Reshaping a nanobody's CDR3 against a bacterial HxlR-type domain

The target is an HTH hxlR-type domain-containing protein from bacteria; proteins of this family are typically DNA-binding transcription regulators. The binder is a nanobody, a single antibody domain that contacts its target through three loops, CDR1 to CDR3. The structures here are computed, and so are the effects on binding; none of it has been measured, and any of it could be wrong. Residues are numbered sequentially along each chain as shown.

Target sequence: MKFPLPPVQTDAHAERCPVRDVLDCIGDRWSLLTLAALSNGTLRFTRLKHAIGDISARMLAQTLRVLERDGYVLRQVYPTIPPKVEYTLTALGRSLLVKIIPLIEWAGKNHPRIRKARKTYVPPAANPAL

Starting nanobody: QVKLEESGGGSVQTGGSLRLTCAASGRTSSYMSYGWFRQAPGKEREFVSGISGNGDDTGYADSVKGRFTISRDNAKNTVDLQMNSLKPEDTAIYYCAAHLFPLFIVSEEFYSYWGQGTQVTVSS

The site is a mostly greasy patch on the target's helices, formed by Leu32, Leu33, Ala36, Ala37, Val98, Ile101 and Ile104. Polar groups surround it, among them Asn40, Arg47, Glu105 and Lys109. In the starting model, the nanobody's CDR3 does most of the work. Its Phe101, Leu103 and Phe110 cover the greasy patch, Leu100 lies against target Gly108 and Lys109, and Phe104 and Val106 each make a backbone hydrogen bond to target Asn40. Ser112 hydrogen-bonds to Glu105, and Tyr113 rests on Lys109. From CDR2, Asp57 forms a salt bridge with target Arg47. This design was the first reference.

1. The first mutant carried L100G, in CDR3. L100G weakened predicted affinity for the target, so the starting design remained the reference. Leu100 had packed against target Gly108 and Lys109, and Gly100 made no lasting contact with either. The likely reason is size: glycine has no side chain with which to cover this edge of the site.

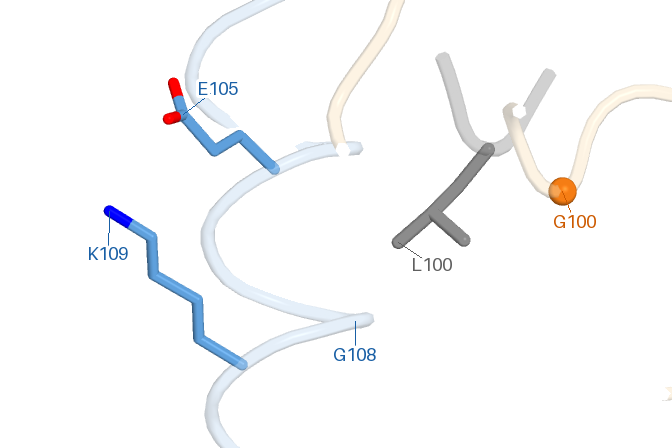
Close-up of L100G, with the old side chain in gray, the new one in orange and target residues Glu105, Gly108 and Lys109 in blue. Dashes in these pictures mark polar contacts in a single prediction; only those that persist from model to model count as bonds in the text.

2. The next mutant combined L103I and Y113L, both in CDR3. What the pair did to predicted binding was leave it about as it was, and the reference did not change. Ile103 kept Leu103's packing on target Leu33 and Ala37 and added Ile52, while Leu113 gave up Tyr113's contact with Lys109. Leucine and isoleucine are alike in size and greasiness, which probably explains why the swap at 103 was tolerated. The two effects cannot be separated, however.

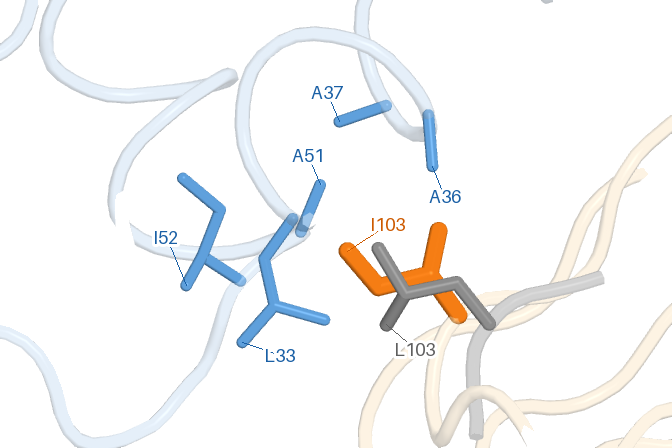
Close-up of L103I, with target residues Leu33, Ala36, Ala37, Ala51 and Ile52.

3. This mutant returned to position 100 with L100W. The variant was predicted to gain affinity for the target, and it became the new reference. Trp100 still packed on target Gly108, though no longer on Lys109. Elsewhere, the nanobody's Arg27, in CDR1, gained a side-chain hydrogen bond to the backbone of Gly108, and Phe110 lost its contact with Val98. Tryptophan's large aromatic surface may suit this edge better than leucine's, in keeping with the poor showing of glycine there.

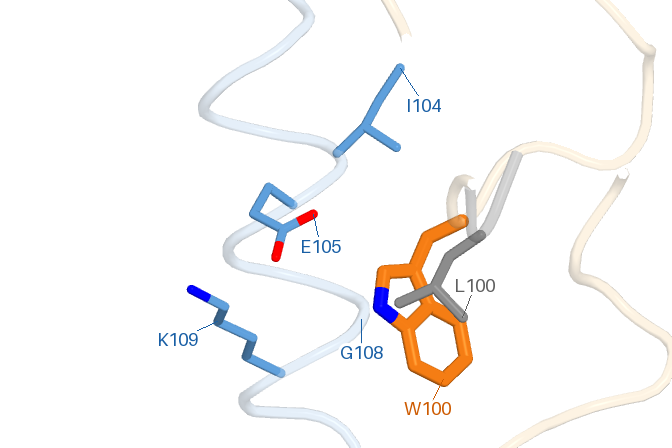
Close-up of L100W, with target residues Ile104, Glu105, Gly108 and Lys109.

4. I105L and F110L were then made together in CDR3. With both in place, the binder was predicted to underperform the reference, which stayed the L100W design. Leu105 packed on target Ala36 and Ile101, where Ile105 had made only slight contact with Ala36, Ser39 and Asn40. Leu110 kept Ile101 but lost Leu97, and Arg27 lost its hydrogen bond to Gly108. Leucine is smaller than phenylalanine, so thinner cover at 110 may have contributed, but the pair was not separated.

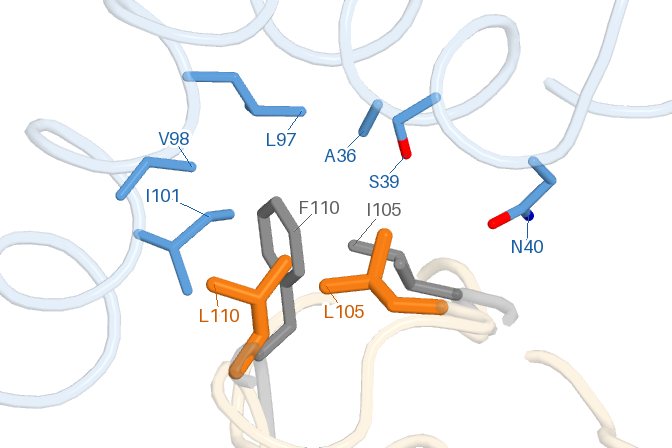
Close-up of I105L and F110L, with target residues Ala36, Ser39, Asn40, Leu97, Val98 and Ile101.

5. The same two edits came back with a third, as I105L, V106K and F110L. In terms of binding the target, the trio presumably made the binder inferior to the reference, which was kept. Lys106 held on to Val106's backbone hydrogen bond to target Asn40 and its packing there. Leu105 lay on Ala36, and Leu110 on Val98 and Ile101. These contacts look respectable, and they do not explain the loss.

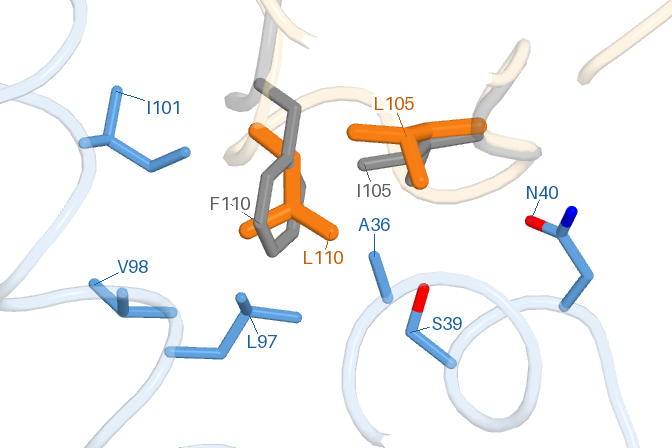
Close-up of F110L and I105L, with target residues Ala36, Ser39, Asn40, Leu97, Val98 and Ile101.

6. F104N and V106P changed the two CDR3 residues that meet target Asn40. Together they weakened predicted affinity severely, and the reference stood. Phe104 and Val106 had each made a backbone hydrogen bond to Asn40, but the model could not place either replacement with confidence, so their contacts are unknown. Asparagine is smaller and more polar than phenylalanine, which may have hurt; the share due to each edit is unclear.

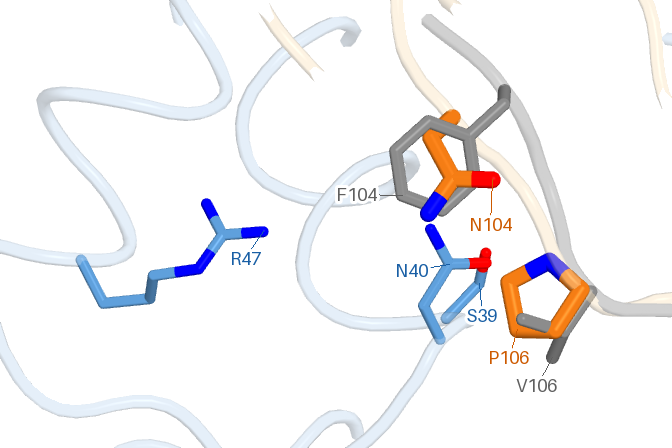
F104N and V106P laid onto the earlier design's pose, with target residues Ser39, Asn40 and Arg47.

7. Three edits followed in one mutant: D57N in CDR2, with F110G and Y113H in CDR3. What they did to predicted binding was weaken it drastically, so the reference was unchanged. Asp57 had formed a salt bridge with target Arg47 and packed on His50 and Ala51; Phe110 had covered Leu97 and Ile101; Tyr113 had only grazed Lys109. None of the new residues was confidently placed. Asparagine's lack of charge and glycine's lack of bulk are both plausible causes, and the trial does not choose between them.

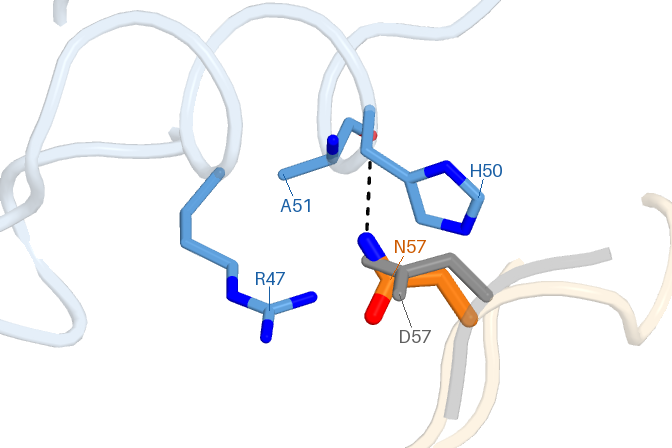
Close-up of D57N, with target residues Arg47, His50 and Ala51.

8. G53S, in CDR2, was paired with V106K, in CDR3. This variant was predicted to gain affinity for the target, and it replaced the L100W design as the reference. Position 53 had no lasting target contact before or after. Lys106 retained the backbone hydrogen bond and packing at target Asn40, and its side chain added a hydrogen bond to that residue's backbone. A polar, charged side chain may suit this rim better than valine, but the gain belongs to the pair, and V106K had not rescued the earlier trio.

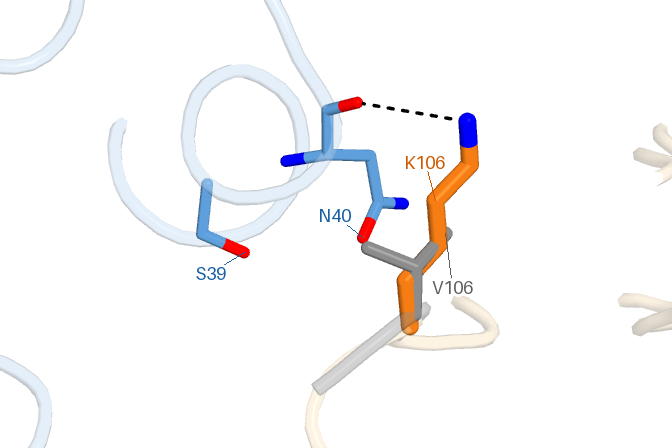
Close-up of V106K, with target residues Ser39 and Asn40.

9. The next mutant joined S33G, in CDR1, to L103I and F110L, in CDR3. With these in place, the binder was predicted to outperform the reference, and it became the new one. Position 33 touched nothing on the target in either version. Ile103 packed on target Ala36 and Ala37, and Leu110 on Leu97, Val98 and Ile101. Trp100 also reached Ile104, while Asp57 lost its salt bridge with Arg47. Closer greasy packing may have outweighed that loss, though no single edit can be credited.

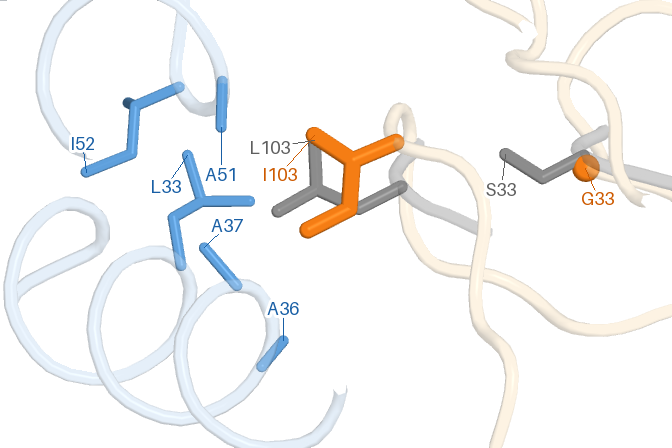
Close-up of L103I and S33G, with target residues Leu33, Ala36, Ala37, Ala51 and Ile52.

10. I105L was now tried alone. In terms of binding the target, it presumably made the binder about on par with the reference, which was retained. Both Ile105 and Leu105 packed on target Ala36, a small residue that seems to accept either of these similar side chains. Nearby, Ser107 lost its side-chain hydrogen bond to the backbone of Ser39, without a visible penalty in the prediction.

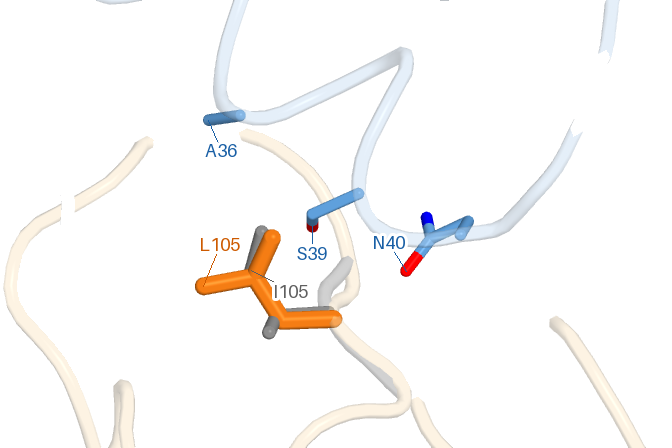
Close-up of I105L, with target residues Ala36, Ser39 and Asn40.

11. D56R reversed a charge in CDR2. It left predicted affinity for the target about as it was, and the reference carried on. Neither Asp56 nor Arg56 made a lasting contact with the target, so the change of charge probably had little to act on. The only recorded difference was at Leu110, which no longer packed on target Val98.

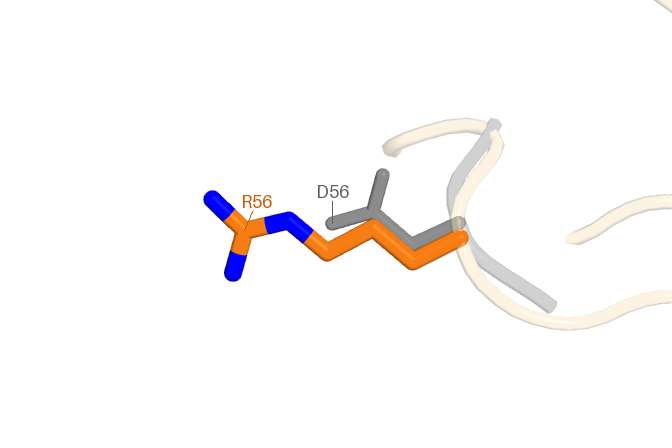
Close-up of D56R, with no target residue near enough to be drawn.

12. F101S, F104D and S107V were introduced together in CDR3. What they did to predicted binding was weaken it drastically, and the reference was kept. Phe101 had packed on target Ala36, Leu97, Ile101 and Ile104; Phe104 had its backbone hydrogen bond to Asn40; and the Ser107 side chain had hydrogen-bonded to Arg94 and to the backbone of Ser39. The model placed none of the replacements confidently. Putting small, polar serine where phenylalanine had met a greasy surface is a likely contributor, but only one of three.

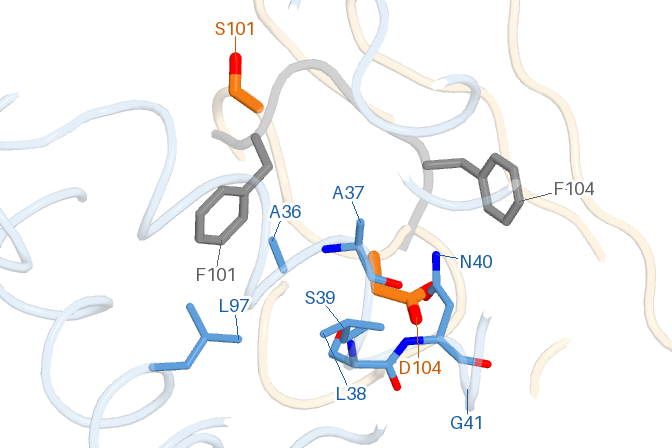
F101S and F104D laid onto the earlier design's pose, with target residues Ala36, Ala37, Leu38, Ser39, Asn40, Gly41 and Leu97.

13. F101Y, I105V and L110S made up the next mutant. The variant was predicted to lose a great deal of affinity for the target, so the reference held. Tyr101 kept target Ala36 and Ile104 but lost Leu97 and Ile101. Val105 only skimmed Ala36 and Asn40, and Ser110 made no more than slight contact with Ile101. All three changes trimmed greasy contact, the two at 101 and 110 also adding polarity, which may be why the combination fared so badly.

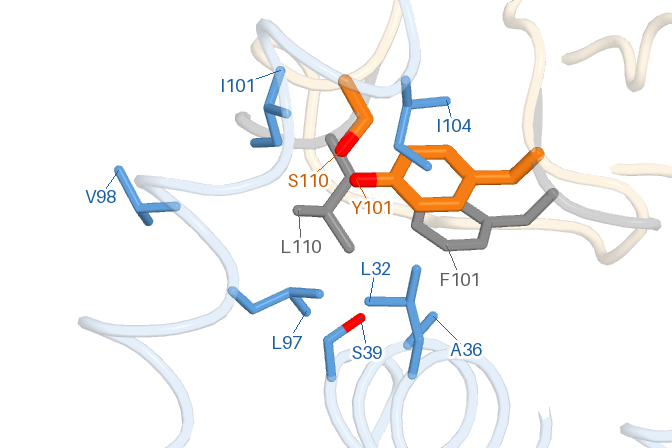
Close-up of F101Y and L110S, with target residues Leu32, Ala36, Ser39, Leu97, Val98, Ile101 and Ile104.

14. P102H, I103D and L110N came next, all in CDR3. With them in place, the binder was predicted to underperform the reference by a wide margin, and the reference remained. Pro102 had packed on target Leu33, Ile103 on Ala36 and Ala37, and Leu110 on Leu97, Val98 and Ile101. The new side chains had no reliable placement. Aspartate's charge and asparagine's polarity are poor matches for such greasy surroundings, though the edits were not tested apart.

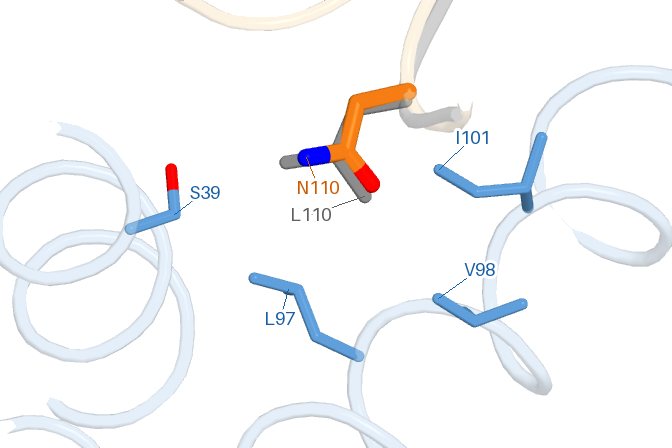
L110N laid onto the earlier design's pose, with target residues Ser39, Leu97, Val98 and Ile101.

15. I103Q was a single edit. In terms of binding the target, it presumably made the binder inferior to the reference, which stayed in place. Ile103 had packed on target Ala36 and Ala37. Gln103 gave up both contacts and instead made a side-chain hydrogen bond to the backbone of Leu33. Here the new polar contact apparently did not repay the loss of greasy packing.

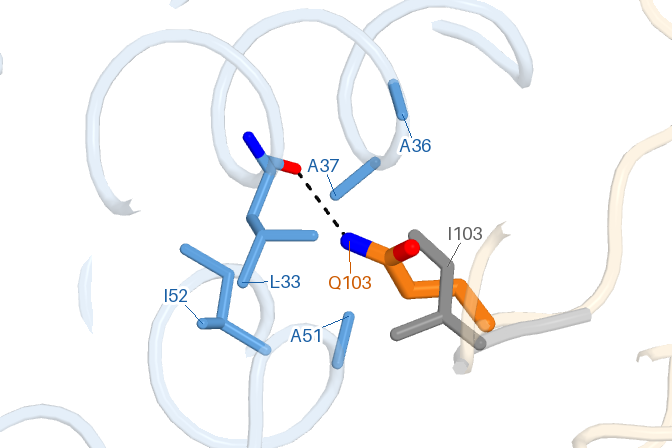
Close-up of I103Q, with target residues Leu33, Ala36, Ala37, Ala51 and Ile52.

16. F101P was combined with I103L and L110F, the last two restoring the starting residues. Together they weakened predicted affinity severely, leaving the reference as it was. Phe101, Ile103 and Leu110 had jointly covered target residues from Ala36 to Ile104, and none of their replacements was placed with confidence. Proline is smaller than phenylalanine and not aromatic, so F101P is a reasonable suspect, but the trial does not isolate it.

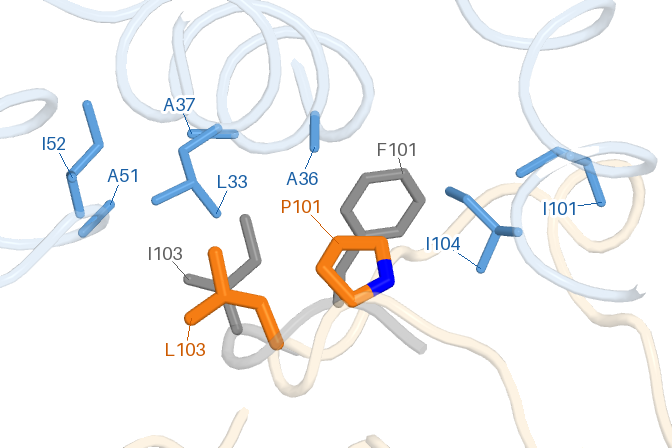
I103L and F101P laid onto the earlier design's pose, with target residues Leu33, Ala36, Ala37, Ala51, Ile52, Ile101 and Ile104.

17. The last mutant held F101Y, I105E and L110I. What these did to predicted binding was weaken it drastically, and the reference survived. Phe101 and Leu110 had packed on target Leu97 and Ile101, among others, and Ile105 on Ala36. The new residues had no trustworthy position. Glutamate's negative charge is an awkward replacement for a greasy side chain beside Ala36 and may have done much of the harm, though all three edits changed at once.

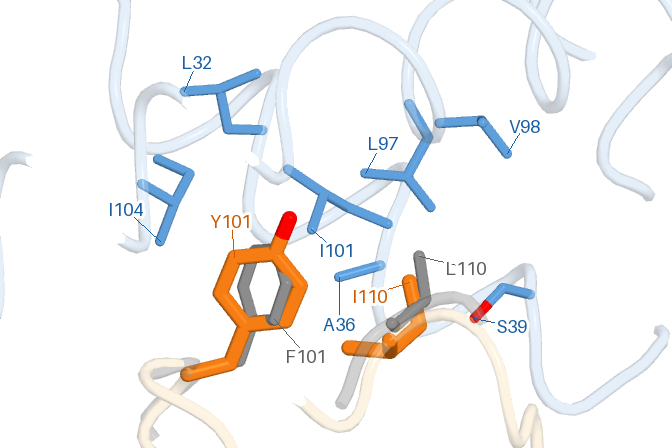
Close-up of F101Y and L110I, with target residues Leu32, Ala36, Ser39, Leu97, Val98, Ile101 and Ile104.

The overall best was therefore the mutant from trial 9, which carries S33G, G53S, L100W, L103I, V106K and F110L relative to the start. Its predicted improvement over the starting design is large.

Final nanobody: QVKLEESGGGSVQTGGSLRLTCAASGRTSSYMGYGWFRQAPGKEREFVSGISSNGDDTGYADSVKGRFTISRDNAKNTVDLQMNSLKPEDTAIYYCAAHWFPIFIKSEELYSYWGQGTQVTVSS

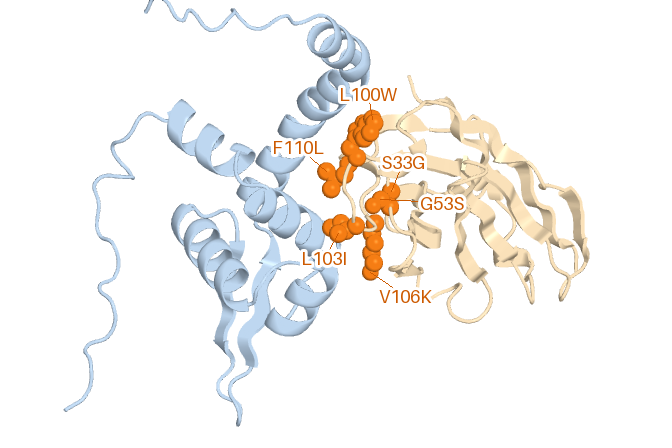
The whole final complex, with the target in pale blue, the nanobody in pale orange and the side chains that differ from the start as orange spheres.

What this target wants from a binder, as far as the predictions go, is a greasy CDR3 with a polar edge. At binder position 100 they favor a large aromatic: tryptophan beat leucine, and glycine was worse. Position 101 is best left as phenylalanine, which covers target Ala36, Leu97, Ile101 and Ile104; tyrosine, serine and proline all appeared in mutants that failed badly, though always in company. Position 103 favors a medium-sized greasy side chain. Isoleucine and leucine looked similar early on, whereas glutamine alone was worse.

Leucine at 110 belongs to the best design, but it also appeared in two weaker mutants on an earlier reference, so its value seems to depend on its neighbors. Glycine, serine and asparagine there all came with large losses, as did isoleucine and a return to phenylalanine, each alongside other edits. Position 105 accepted isoleucine or leucine in the final setting; valine and glutamate appeared only in failed combinations.

Around target Asn40, the predictions favor keeping Phe104 and the backbone hydrogen bonds from 104 and 106. Lysine at 106 is compatible with them, but its own benefit is unproven. Ser107 and Glu109, which meet target Arg94 in the final model, and Ser112, which meets Glu105, are sensible to keep, though none was tested alone. The Asp57 salt bridge with Arg47 looks dispensable, since the best design lacks it, and position 56 seems free to vary. Above all, the predictions advise against placing charged or small polar side chains on the greasy patch, and against changing several of its contact residues at once.